This site on ferrous iron transport protein A poses a mixed chemical problem: aromatic and aliphatic side chains lie among charges of both signs, so a binder must cover oily surface while accommodating groups that prefer water. The binder here is an antibody Fv. All structures and binding outcomes below are computed predictions, not measurements.

Target sequence: MSNRAEKMKKILNQMRYGEKGRIVEIKTTGLRAKLMGMNIRIGKEVKMLAKQPLKGPVAIEVENAQTSLSQEMAKQIVVEV

Starting design: VH: QVQLQESGPGLVKPSETLSLTCTVSGFSVTKHLSHWVRQAPGKGLEWLGVIFKTTPTIYNTPFTSRLTISVDTSKNQFSLKLSSVTAADTAVYYCARYSDETGMHWGQGTLVTVSS VL: EIVLTQSPDFQSVTPKEKVTITCRASQSVDDDLHWYQQKPDQSPKLLIKHADELMSGIPSRFSGSGSGTDFTLTINSLEAEDAATYYCQQLEYAPFTFGQGTKLEIK

Modelled complex:
């Protein structure tokens, strides 16, 4: 828990390239089953890999696997960085 | 900090495959995002692609059909293969690694000439 | 893809003077814009990451500013060793494009 007292929360699509964060909230319950199928749930560490311009998908890593999310799905996921 | 060193043939014939290896020391190749960048003589920098760990790769659009980037974790290396080369592929090729904390760190670069 | 346009392409400058190099992005890249110095026959060297974070070991005469689409690299009192080509690169959206470069010479 080094500098964890100063950690920031942001929505996933605001993460910088190569930044790591921990999922702390999923803003809608309606996405939980879909996100679980992609191994995305509260407590998991994610890493930002790439974003596409013009509202394109966001690529992240969760547990050694790349997953692609729509911008709309990425906006529902809150990470602590 | 981390050292990166490109290696491979300096001369490649047209239509053949350009193959380069980047050897990483000081840190595991699986802990950073691994990039290839090139620079034609007298020209600017051109980003080629990136790989994290063993997959997936992201390539610059003009190269998607010709470029392969891969990782050998046992040798702490990542590699570039560019097929069907022409004289336009003559360049200094750089490997580099990136992390949010340290930014981009570059290898020394190696010139590859495509010529008969 | 995001086009980064640097200005000027080339500048010849008297030592001790202030130099400003700009980088304009075709769409917002937030603060994920990075500056490199490349001297002849050398690999690029990171000067500034995330628009304004000066890297360890880089002289304090270098600074960066900007966010969104308009970014500036400043050299506050030019030294002869600063003669080089300078590149910006964005890492917000793949492909991770570079500017065309700014060649800086000393008069």
């Amino acid at each position: 828990m080094s500098n964890r007292a100063e950690k920031m929360k942001k929505i996933l699509n605001q993460m910088r390239y190569g930044e790591k964060g921990r999922i702390v909230e999923i803003k809608t319950t309606g996405l939980r089953a879909k996100l679980m199928g992609m191994n995305i749930r509260i407590g998991k560490e994610v890493k930002m890999l790439a974003k596409q311009p013009l509202k394109g998908p966001v690529a992240i890593e969760v547990e050694n696997a790349q997953t692609s999310l729509s911008q709309e799905m990425a906006k529902q996921i809150v990470v602590e960085v | 900090q981390v050292q990166l060193q490109e290696s491979g043939p300096g001369l490649v014939k047209p239509s053949e495959t350009l193959s380069l290896t980047c050897t990483v020391s000081g840190f595991s190749v699986t802990k950073h995002l691994s990039h290839w960048v090139r620079q034609a003589p007298g020209k600017g920098l051109e980003w080629l692609g990136v790989i994290f760990k063993t997959t997936p790769t992201i390539y610059n659009t003009p190269f998607t059909s010709r470029l392969t980037i891969s990782v050998d974790t046992s040798k702490n290396q990542f590699s570039l293969k560019l097929s069907s080369v022409t004289a336009a592929d003559t360049a200094v090729y750089y490997c580099a690694r990136y992390s949010d904390e340290t930014g981009m760190h570059w290898g020394q670069g190696t010139l590859v000439t495509v010529s008969s | 893809e995001i086009v980064l346009t640097q200005s000027p392409d080339f500048q010849s400058v008297t030592p001790k003077e202030k130099v400003t190099i700009t980088c304009r992005a075709s769409q917002s890249v937030d603060d994920d814009l990075h500056w490199y110095q490349q001297k002849p026959d050398q690999s690029p060297k990171l000067l500034i990451k995330h628009a304004d974070e000066l890297m360890s070991g880089i002289p304090s005469r270098f600074s960066g500013s900007g966010s969104g689409t308009d970014f500036t690299l400043t050299i506050n009192s030019l030294e002869a060793e600063d003669a080089a080509t300078y590149y910006c690169q964005q890492l917000e959206y793949a492909p991770f494009t570079f500017g065309q470069g700014t060649k800086l010479e000393i008069k």

Numbering is sequential along each chain, rather than by an antibody scheme. Binder residues are marked heavy or light, and unmarked residues are the target's.

## Heavy Y98L

Heavy Y98, in CDR-H3, rests against the target's Y17. How does leucine here affect complex formation?

Complex formation is predicted to be strongly disfavoured relative to the start. No reliable pose emerges, so the new contacts are unknown. Branched leucine may be a poor substitute for a flat ring.

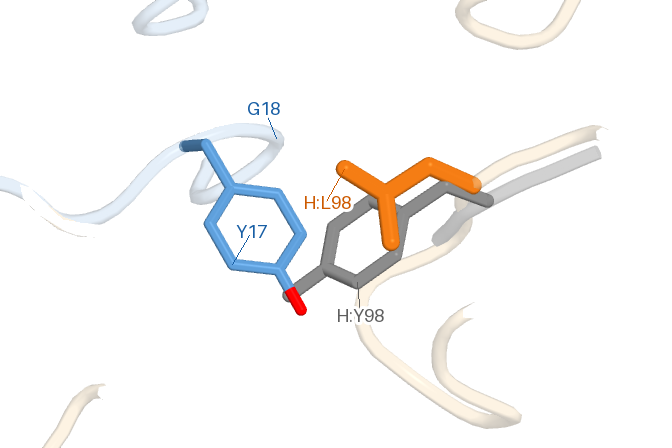
Heavy Y98L near Y17 and G18, with the old side chain gray, the new one orange and target residues blue. In every panel, a dashed line is a polar contact in that particular model; the text counts only contacts that most of the models share.

## Heavy Y98A

What does it mean for binding if heavy Y98A strips that same ring away from Y17?

Predicted binding is reduced, and the start remains the best design so far. This candidate cannot be placed with confidence either, but a methyl group presumably leaves Y17 less covered.

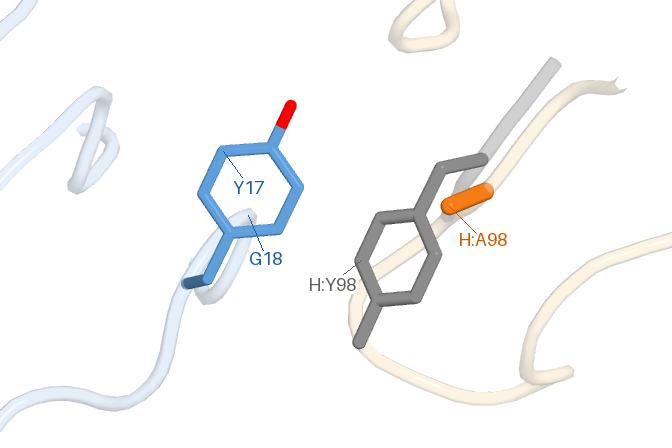
Heavy Y98A with target Y17 and G18.

## Heavy L33F

Heavy L33, in CDR-H1, also touches Y17. Does phenylalanine here reduce binding?

No, it increases predicted binding, and the substitution is kept. The ring retains Y17 and reaches G18, K47 and L49, probably filling space that leucine leaves open.

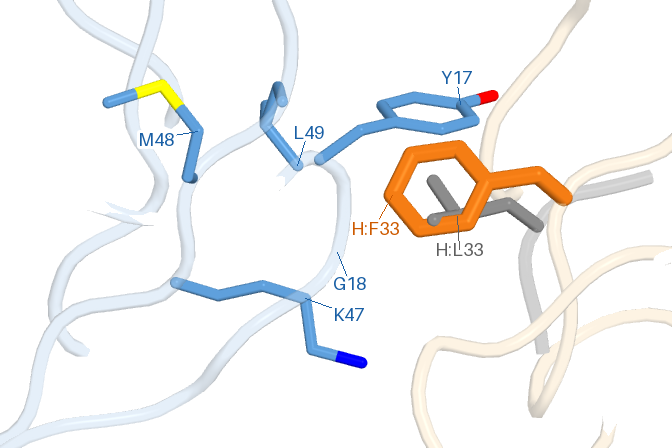
Heavy L33F with target Y17, G18, K47, M48 and L49.

## Heavy D100V

Heavy D100, in CDR-H3, lies against E19, bringing negative charges together. Does valine strengthen binding?

Yes, modelled binding strengthens, and valine is carried forward. It contacts R16, G18 and E19. The gain may reflect both relief of repulsion and added nonpolar packing.

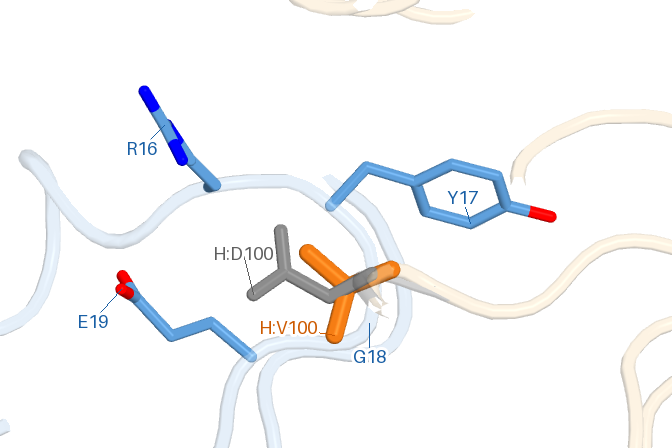
Heavy D100V with target R16, Y17, G18 and E19.

## Heavy P56F

Heavy P56, in CDR-H2, touches Q66 at the start but has no consistent contact in the best design so far. What does phenylalanine do to complex formation?

Complex formation is predicted to be favoured, and heavy L33F/D100V/P56F becomes the best design so far. The ring settles against L49, A59 and Q66, plausibly burying strand surface beyond proline's reach.

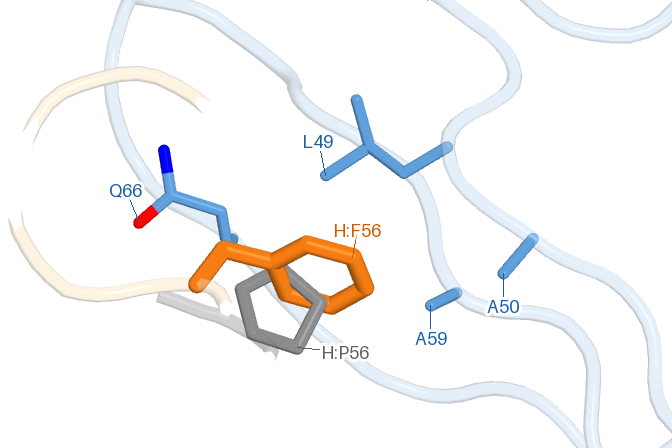
Heavy P56F with target L49, A50, A59 and Q66.

## Light E53D

Light E53, in CDR-L2, forms a salt bridge with R16. What follows from shortening it to aspartate?

Predicted binding is essentially unaltered, so glutamate stays. Aspartate makes no lasting target contact, suggesting that this bridge is dispensable, perhaps because light D31 also pairs with R16.

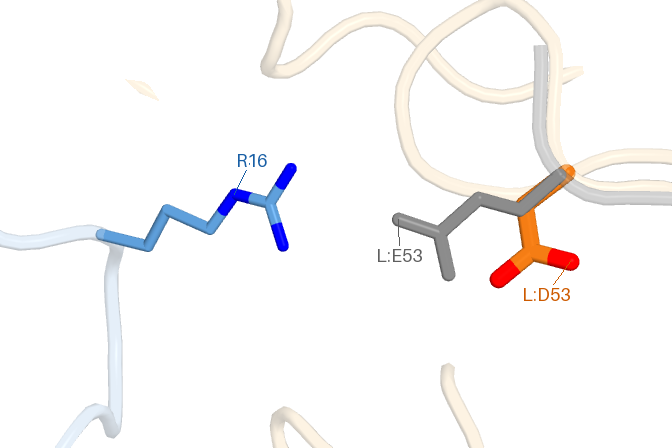
Light E53D with target R16.

## Light F96M

Light F96, in CDR-L3, presses against Y17. Does methionine reduce binding?

Yes, predicted binding falls sharply, and phenylalanine is retained. Methionine finds no stable hold on the target. Although hydrophobic, its flexible chain probably cannot reproduce the ring's rigid surface.

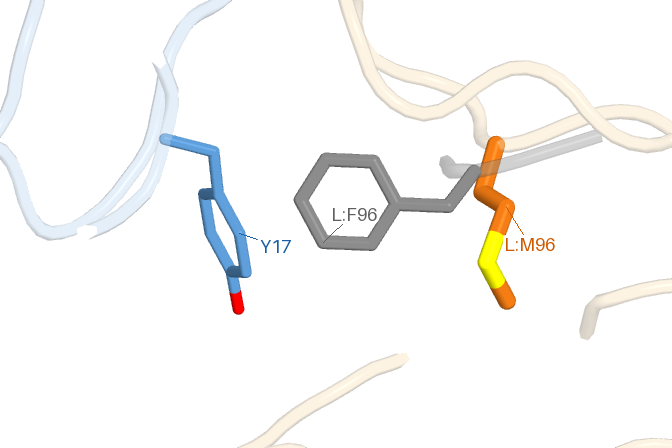
Light F96M with target Y17.

## Heavy Y98R

Heavy Y98 now both packs against Y17 and hydrogen-bonds to its backbone. Does arginine strengthen binding?

No, binding is expected to become much weaker, so tyrosine stays. Arginine still touches Y17, but the hydrogen bond disappears and heavy V100 loses R16. A positive charge probably fits poorly where a neutral ring sat.

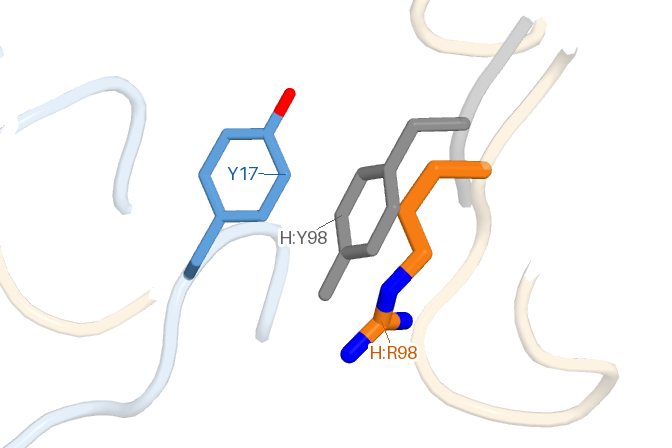
Heavy Y98R with target Y17.

## Light D31E

Light D31, in CDR-L1, makes a salt bridge to R16. How does the longer glutamate affect complex formation?

It is predicted to leave complex formation about the same and is not adopted. Glutamate only grazes R16, though pairing by light E53 may cushion the loss.

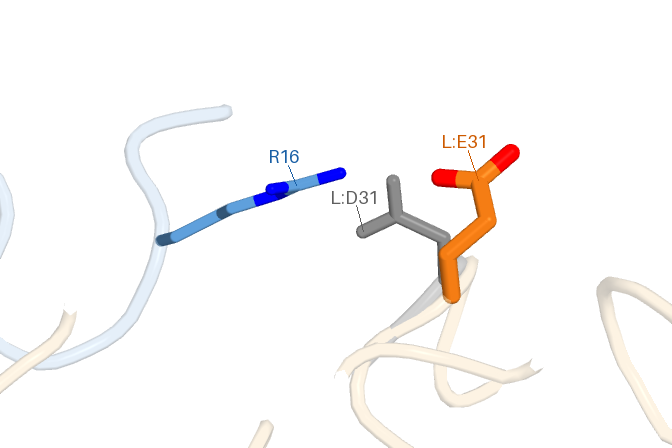
Light D31E with target R16.

## Heavy K31Q

Heavy K31, in CDR-H1, just brushes K47. What is the binding consequence of a neutral glutamine?

Computed binding hardly changes, and lysine remains. Glutamine has no persistent target contact, so the position seems too peripheral for its charge to matter much.

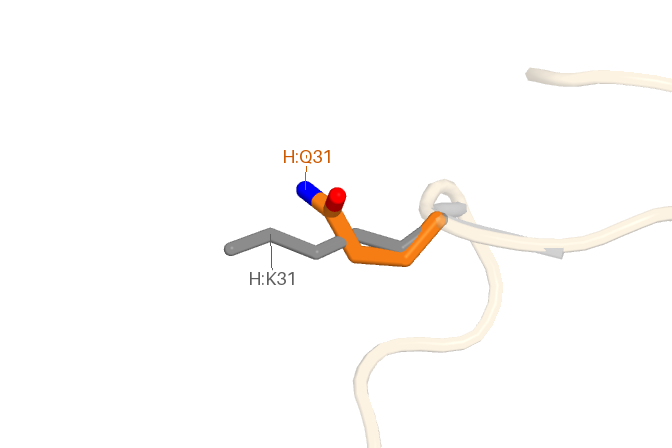
Heavy K31Q, with no target residue close enough to draw.

## Heavy T55Y

Heavy T55, in CDR-H2, makes glancing contact with Q66. Does a bulky tyrosine reduce binding?

No, predicted binding holds, but without a gain threonine stays. Tyrosine hydrogen-bonds to E61 and the N64 backbone and lies against Q66. These contacts do not explain the flat result, though the new bonds may merely replace bonds to water.

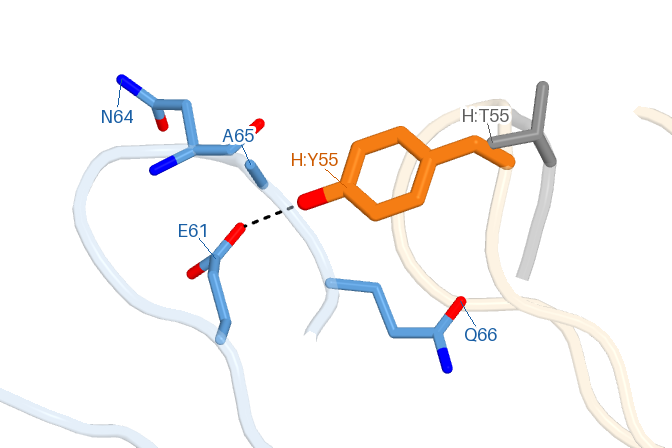
Heavy T55Y with target E61, N64, A65 and Q66.

## Heavy F33K

Heavy F33 covers Y17, G18 and L49 in the best design so far. Does lysine strengthen binding?

No, modelled binding gets far weaker, and the candidate is set aside. Lysine keeps Y17 but loses G18 and L49 and brings its charge near K47. Heavy F52 trades K47 and E61 for Y17, while light D32 gains R16. Lost packing and repulsion probably both contribute.

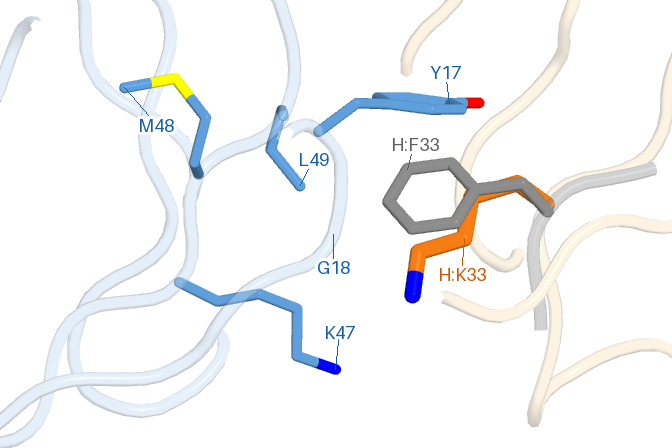
Heavy F33K with target Y17, G18, K47, M48 and L49.

## Light Y93F

Light Y93, in CDR-L3, lies along K51, Q52 and P53. What happens to complex formation with phenylalanine, which lacks the hydroxyl?

It is predicted to be largely unaffected, and tyrosine is retained. Phenylalanine meets the same residues, suggesting that the ring provides the packing.

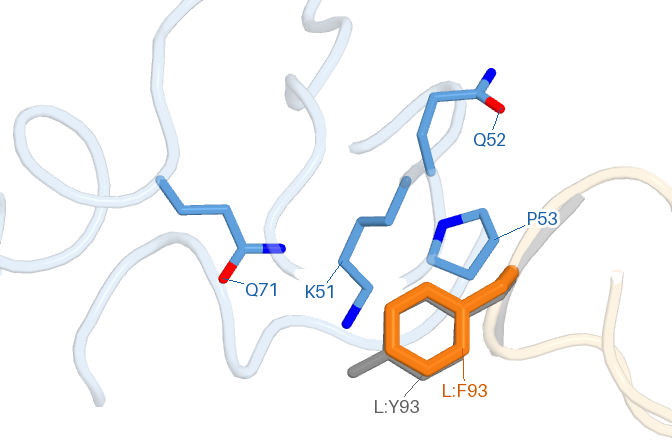
Light Y93F with target K51, Q52, P53 and Q71.

## Heavy Y98F

Heavy Y98 holds Y17 through packing and a hydrogen bond to its backbone. What does phenylalanine mean for binding?

Expected binding is about unaltered, so the design stays as it is. The ring still meets Y17, although the hydrogen bond and the heavy V100 contact with R16 are lost. Arginine loses these too, which points to the aromatic ring as the feature that matters.

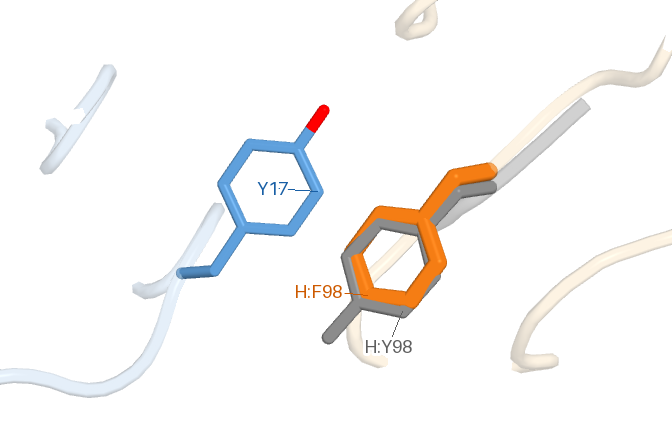
Heavy Y98F with target Y17.

## Heavy T57N

Heavy T57, in CDR-H2, has no regular partner on the target. Does asparagine reduce binding?

No, binding holds in the prediction, and the substitution is not carried forward. Asparagine finds no partner either, as seems reasonable for a polar swap away from the contact surface.

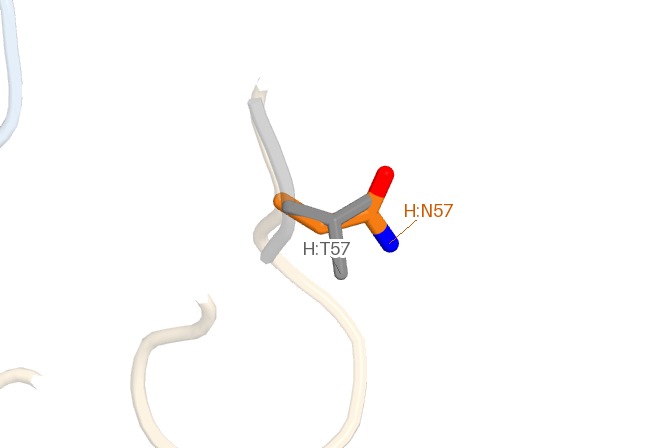
Heavy T57N, with no target residue near enough to show.

## Heavy F33V

The heavy F33 ring spans Y17, G18 and L49. Does the smaller valine strengthen binding?

No, predicted binding weakens greatly, and phenylalanine stays. Valine merely skims Y17 and K47, and heavy F52 again exchanges K47 and E61 for Y17. Since valine is uncharged, losing the broad ring appears costly in itself, consistent with leucine also trailing phenylalanine.

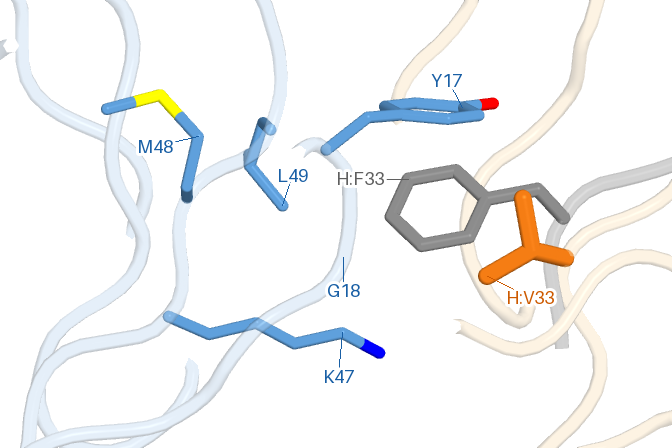
Heavy F33V with target Y17, G18, K47, M48 and L49.

## Heavy I58M

Heavy I58, in CDR-H2, scarcely reaches A50. How does methionine affect complex formation?

Complex formation is predicted to stay much the same, so isoleucine remains. Methionine contacts A50 and Q52, and light D32 gains a hydrogen bond to the Y17 backbone. The added contacts bring no evident benefit, possibly because ordering a flexible side chain has a cost.

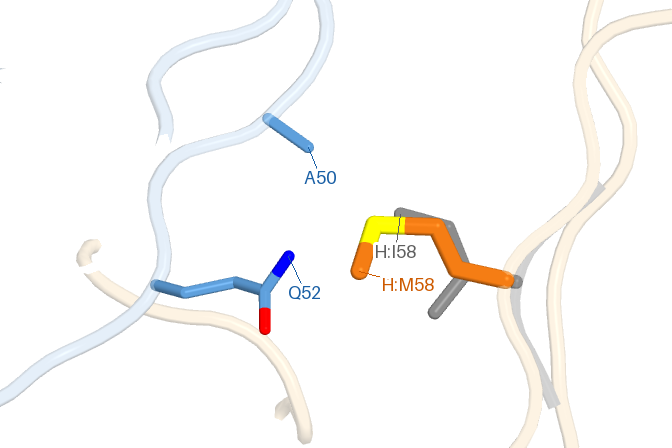
Heavy I58M with target A50 and Q52.

## What does this target want from a binder?

The best design overall is heavy L33F/P56F/D100V, which has a confidently modelled interface and is predicted to bind far better than the start.

Final design: VH: QVQLQESGPGLVKPSETLSLTCTVSGFSVTKHFSHWVRQAPGKGLEWLGVIFKTTFTIYNTPFTSRLTISVDTSKNQFSLKLSSVTAADTAVYYCARYSVETGMHWGQGTLVTVSS VL: EIVLTQSPDFQSVTPKEKVTITCRASQSVDDDLHWYQQKPDQSPKLLIKHADELMSGIPSRFSGSGSGTDFTLTINSLEAEDAATYYCQQLEYAPFTFGQGTKLEIK

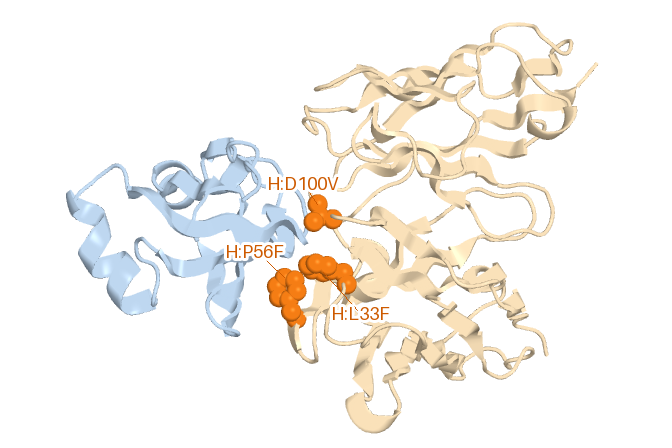
The final complex, with the target pale blue, the binder pale orange and the heavy L33F/P56F/D100V side chains as orange spheres.

The predictions favour aromatic rings around the target's Y17: phenylalanine at heavy 33 and light 96, and tyrosine or phenylalanine at heavy 98. They also favour phenylalanine at heavy 56, over L49, A59 and Q66, and nonpolar valine at heavy 100. Avoid aliphatic replacements for the rings around Y17, positive charges at heavy 33 or 98, and an acid beside E19.

Light D31 and light E53 offer acids to R16, and either can change length alone with little predicted effect. Light 93 accepts either tested ring, while extra contacts from heavy 55 or 58 bring no clear gain. The modelled interface also pairs heavy H35 and light L91 with Y17, heavy F52 with K47, L49 and E61, heavy K53 with E61, and light E92 with K51, but no candidate tests what those positions need.